The target is a helix-turn-helix domain-containing protein from Actinomycetota, possibly just one domain of it: MDEKVAKTPRPHMLDVDEVAELLRIKKGSAYEVIRKINAEQEARGRVVIRGRVRSDVFDALYFPEVD

The starting binder is an antibody Fv: VH: QVQLVQSGAEVKKPGSSVKVSCKASGGTFGNAAVGWVRQAPGQGLEWVGSVVVSVDFTNYARKFQGRVTITADKSSNIAYMELTSLRFEDTAVYYCARADPRVRKNPFTPAGAILDVWGQGTTVTVSS VL: QSALTQPPSASGSPGQSVTISCTGTYNDNGVDIDFSWYQQHAGKVPKLMIFENSERHSGVPDRFSGSKSGNTASLTVSGLQAEDEADYYCSSYDIVKITVVFGGGTKLTVL

The site combines nonpolar helical residues (V33, I37, A60, L61, Y62), charged neighbours (E32, K36, E40, R44) and loops around R24 and P64. Binder residues are marked VH or VL and numbered sequentially along each chain; unmarked residues are the target's. All structures and outcomes here are model predictions, and none was measured. Each design is built on and compared with the baseline, the best design so far.

Q: What happens with VH F57→K and VL I98→L?

A: The design is less likely to bind, by the model. VH F57, in CDR-H2, lay against I37, E40 and L61, and VL I98, in CDR-L3, against K36. No reliable pose emerges for the new pair. Lysine may suit that largely nonpolar patch poorly, but the two replacements cannot be separated.

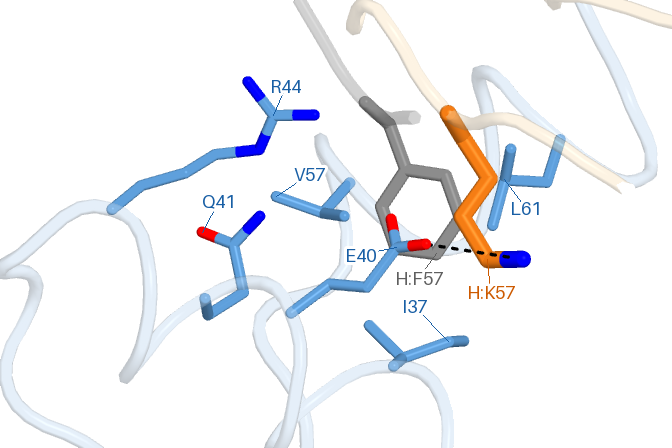
VH F57→K near I37, E40 and L61, with the old side chain gray, the new one orange and target residues blue. Only one of the repeated predictions is pictured each time, with dashes for its possible hydrogen bonds; the text counts only contacts that most of the models share.

Q: How does VH T58→A fare?

A: By the model it is more likely to bind, and it becomes the baseline. Alanine gives up threonine's side-chain hydrogen bonds to E40 and R44 but keeps the backbone bond to E40. The VH I70 backbone now bonds to R44 and VL V96 reaches S29, while VH N59 releases K36. A smaller side chain may let R44 settle against the binder's backbone.

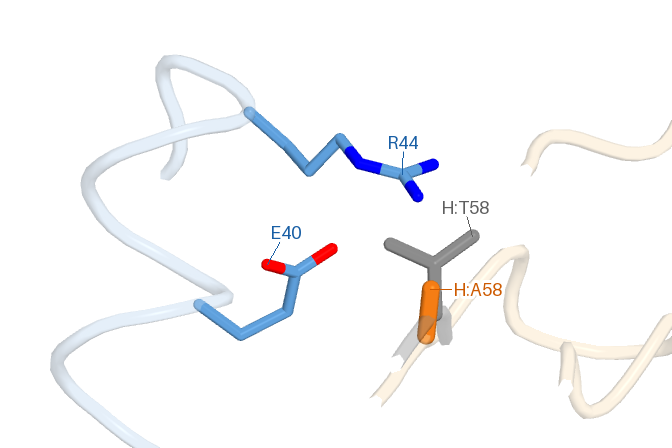
VH T58→A beside E40 and R44.

Q: What about VH D56→E with VL V96→K?

A: Binding is less likely, by the model. The longer glutamate loses aspartate's salt bridge to R44, and the VH I70 bond to R44 also goes. Lysine keeps valine's contacts with S29, E32 and V33 and adds a salt bridge to E32, yet that gain does not rescue the pair.

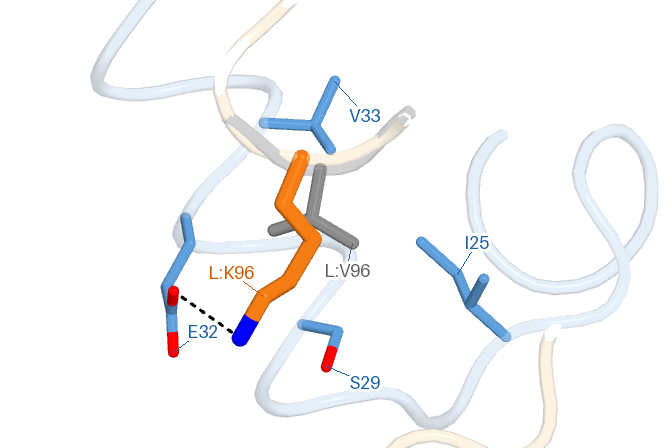
VL V96→K with I25, S29, E32 and V33.

Q: What follows from VH N31→E and VH A58→H?

A: The model finds this design far less likely to bind. VH N31, in CDR-H1, bonded to the backbone of E65; glutamate cannot donate that hydrogen bond and finds no stable contact. Histidine adds a bond to E40, but VH I70 loses R44 and VL V96 loses S29. A missing donor, extra bulk or both could be responsible.

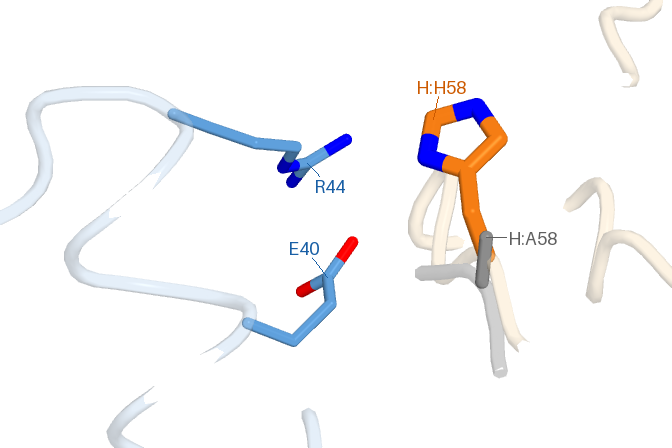
VH A58→H beside E40 and R44.

Q: What do VH D56→G and VH F108→T do?

A: The design is about as likely to bind, by the model, so the baseline stays. Glycine drops the R44 salt bridge, and R44 exchanges its backbone partner VH I70 for VH V55. In CDR-H3, phenylalanine rested on R24 and F63, whereas threonine only grazes L22 and Y62. Either the lost contacts matter little or the changes offset each other.

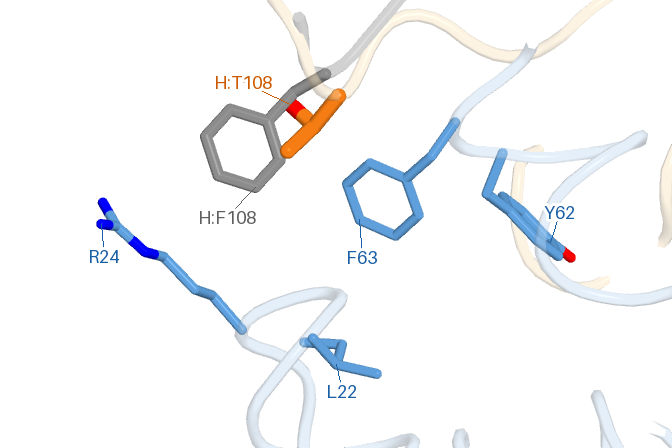
VH F108→T among L22, R24, Y62 and F63.

Q: And VH F108→R together with VL V96→I?

A: This pair is more likely to bind, by the model, and both replacements enter the baseline. Arginine leaves F63 but still lies along R24, despite their like charges, and donates a hydrogen bond to the L22 backbone. Isoleucine covers S29, E32 and V33 as valine did, with one more carbon. The new bond or a fuller nonpolar fit could explain the gain.

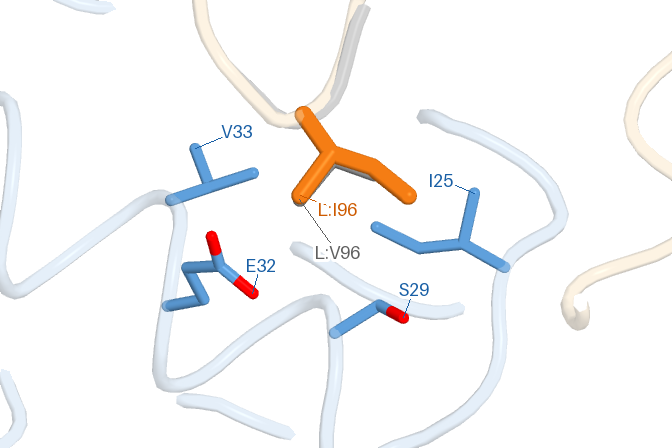
VL V96→I with I25, S29, E32 and V33.

Q: How do VH V52→I and VH P101→A compare?

A: They leave the design less likely to bind, by the model. Isoleucine touches A60 and L61, just as valine did. In CDR-H3, proline sat against P64 and V66, while alanine only brushes P64 and E65. VH R104 and VH R108 lose their bonds to the P64 and L22 backbones, suggesting that proline helps shape the loop, though its effect is not isolated.

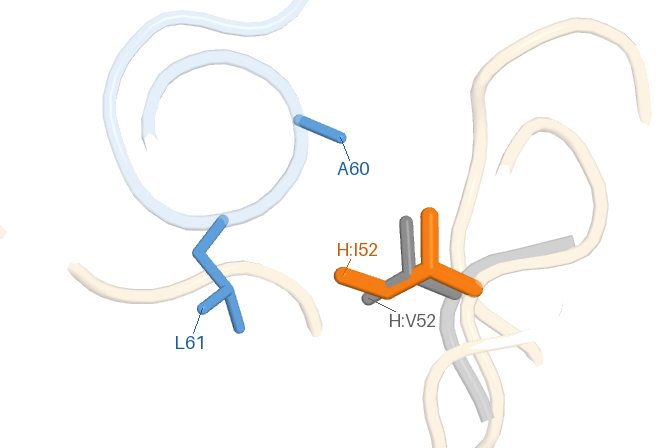
VH V52→I beside A60 and L61.

Q: What comes of VH V52→F with VH D56→G?

A: By the model, binding is more likely, and this is the new baseline. Phenylalanine rests on L61 alone, where valine also touched A60. Glycine surrenders aspartate's bonds to R44, which gains the VH V55 backbone as a partner, and VH R104 shifts its bond from P64 to Y62. A broad ring on L61 and a more pliable CDR-H2 may work together.

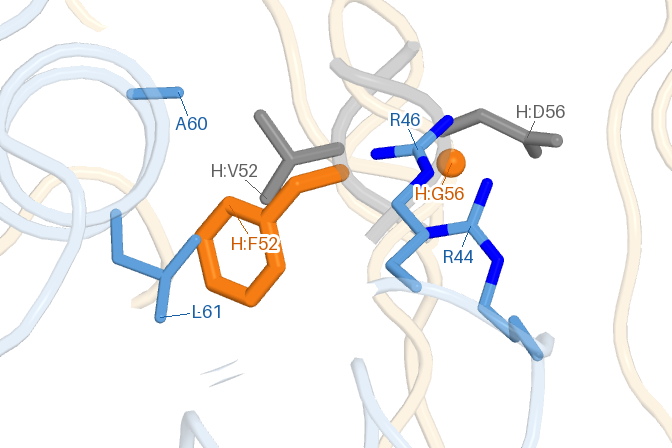
VH V52→F and VH D56→G with R44, R46, A60 and L61.

Q: What is the result of VL I95→M and VL K97→H?

A: The model rates binding about equally likely, and neither is kept. In CDR-L3, methionine retains isoleucine's backbone bond to Y62 and adds contact with L23. Histidine bonds to E32, which lysine hardly reached. VL N29 loses its bond to S29, perhaps cancelling those gains.

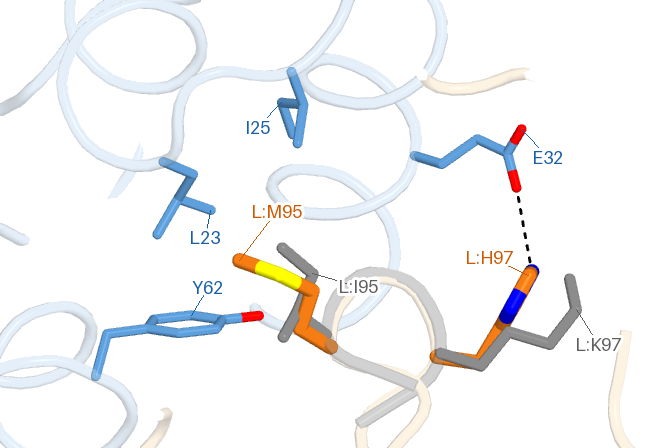
VL I95→M and VL K97→H with L23, I25, E32 and Y62.

Q: How does VH F57→Y do alone?

A: It is about as likely to bind, by the model, and phenylalanine stays. Tyrosine covers the same I37, E40 and L61, and its hydroxyl makes no new bond to the target. The ring they share seems to do the work.

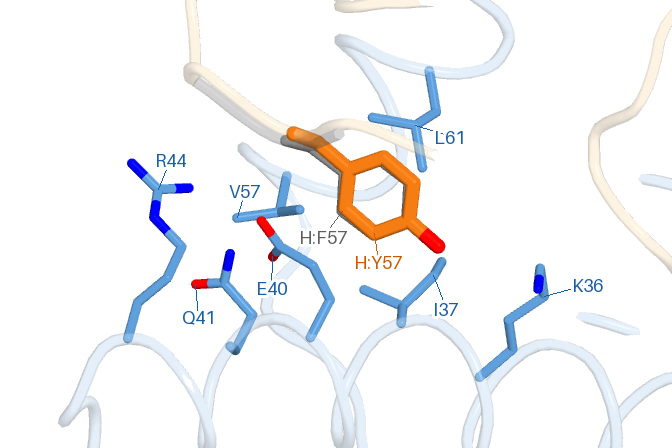
VH F57→Y with I37, E40, R44 and L61.

Q: What about VH F52→N plus VH F57→L?

A: Less likely to bind, by the model. Asparagine trades the ring's contact with L61 for contact with A60 and a bond to its backbone. Leucine touches E40, Q41 and L61 but misses I37. Bonds from VH V55 to R44 and VH N59 to K36 also vanish. Removing both rings plausibly leaves the nonpolar patch poorly covered.

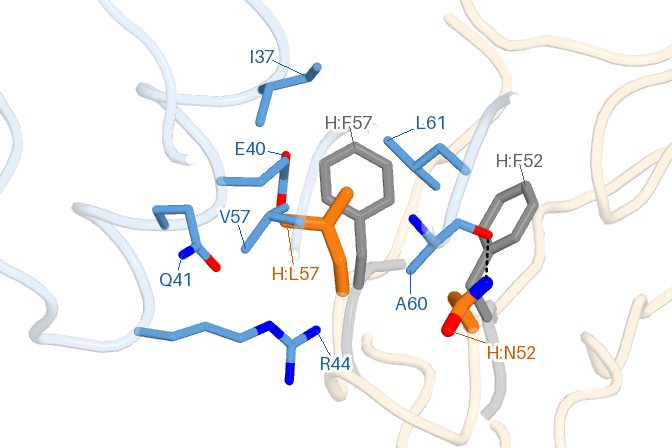
VH F57→L and VH F52→N with I37, E40, Q41, A60 and L61.

Q: What happens with VH F57→V and VL I96→E?

A: Binding becomes far less likely, by the model. Valine keeps E40 and L61 but falls short of I37. Glutamate bonds to S29 while giving up isoleucine's contacts with E32 and V33. Lost nonpolar contact at both positions, and an acid placed near E32, may each contribute.

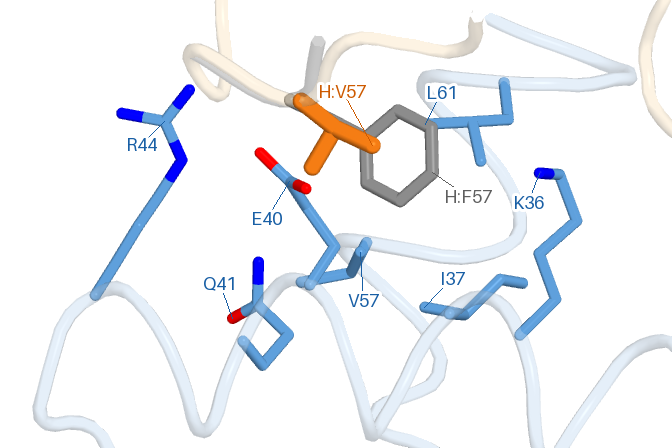
VH F57→V with I37, E40 and L61.

Q: What does VL D28→Y do?

A: The likelihood of binding is essentially unchanged, by the model, and the baseline stands. This CDR-L1 aspartate bonded to K26 through its backbone, while tyrosine holds no lasting contact. That bond appears dispensable.

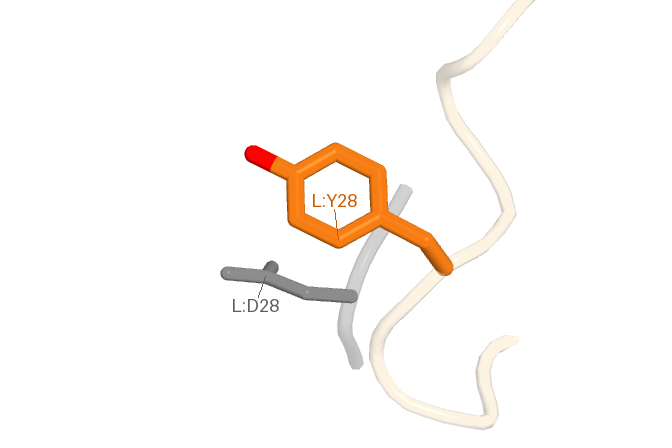
VL D28→Y, with no target residue close enough to be drawn.

Q: And VL V31→G with VL I95→F?

A: By the model, the design is about as likely to bind, so it is set aside. Glycine loses valine's faint CDR-L1 contact with I25. Phenylalanine keeps the backbone bond to Y62 and leans on I25 and Y62, while VH R104 loses its Y62 bond. The gains and losses may balance.

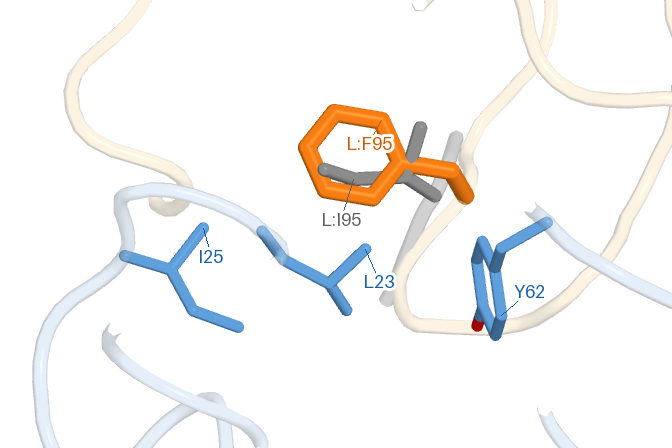
VL I95→F with L23, I25 and Y62.

Q: How do VH V55→R and VH A58→G fare?

A: Binding is about equally likely, by the model, and neither is carried forward. Arginine keeps the backbone bond to R44 and swaps valine's A60 contact for a salt bridge to the target's D56, but comes close to the positive R54. Glycine loses alanine's backbone bond to E40. Repulsion and that loss may offset the bridge.

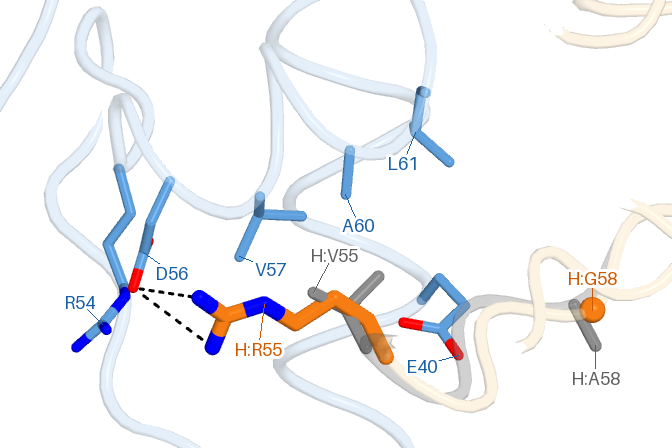
VH V55→R and VH A58→G with the target's E40, R54, D56 and A60.

Q: What follows from VH G56→D and VH R108→Y?

A: The design is less likely to bind, by the model. Aspartate restores its salt bridge and backbone bond to R44, while VH V55 loses its own bond there. Tyrosine lies on R24 and F63, but lacks arginine's bond to L22 and the salt bridge to D2 seen in the baseline. Those polar links may matter more than aromatic contact here, though either replacement could be the cause.

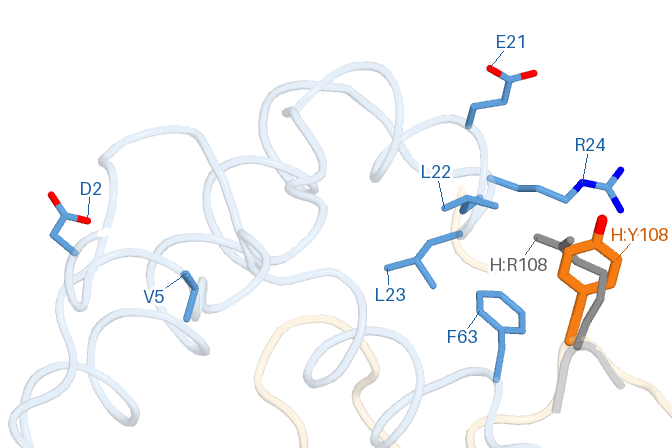
VH R108→Y with D2, L22, R24 and F63.

The best design overall carries VH V52→F, VH D56→G, VH T58→A, VH F108→R and VL V96→I. By the model, it is far more likely to bind than the start, and its interface is predicted with confidence: VH: QVQLVQSGAEVKKPGSSVKVSCKASGGTFGNAAVGWVRQAPGQGLEWVGSVFVSVGFANYARKFQGRVTITADKSSNIAYMELTSLRFEDTAVYYCARADPRVRKNPRTPAGAILDVWGQGTTVTVSS VL: QSALTQPPSASGSPGQSVTISCTGTYNDNGVDIDFSWYQQHAGKVPKLMIFENSERHSGVPDRFSGSKSGNTASLTVSGLQAEDEADYYCSSYDIIKITVVFGGGTKLTVL

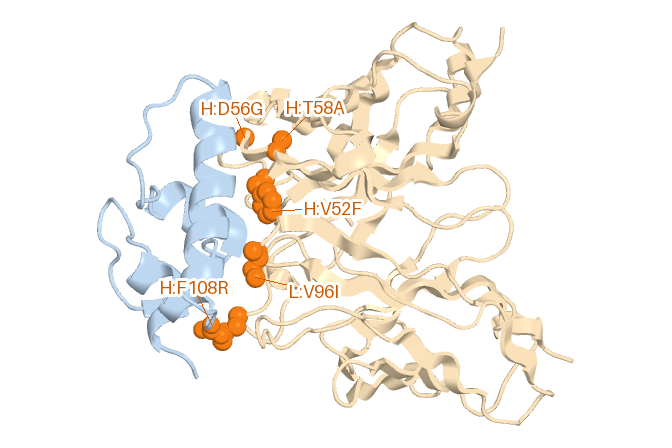
The whole final complex, with the target pale blue, the binder pale orange and side chains that differ from the start as orange spheres.

Since most replacements came in pairs, the target's preferences are largely inferred. The predictions favor aromatic rings at VH 52 and VH 57 over L61 and I37, and a nonpolar side chain at VL 96 against V33. Near E40 and R44 they favor small residues, glycine at VH 56 and alanine at VH 58, with the binder's backbone making the hydrogen bonds. They also favor arginine at VH 108 toward D2 and L22, proline at VH 101 against P64 and V66, and asparagine at VH 31 for the E65 backbone. VL 28 and VL 95 appear tolerant.

The predictions disfavor designs that remove the ring at VH 57, put a charge at VL 96, or combine bulk at VH 58 with an acid at VH 31. An added salt bridge is, by itself, no sign that predicted binding will improve.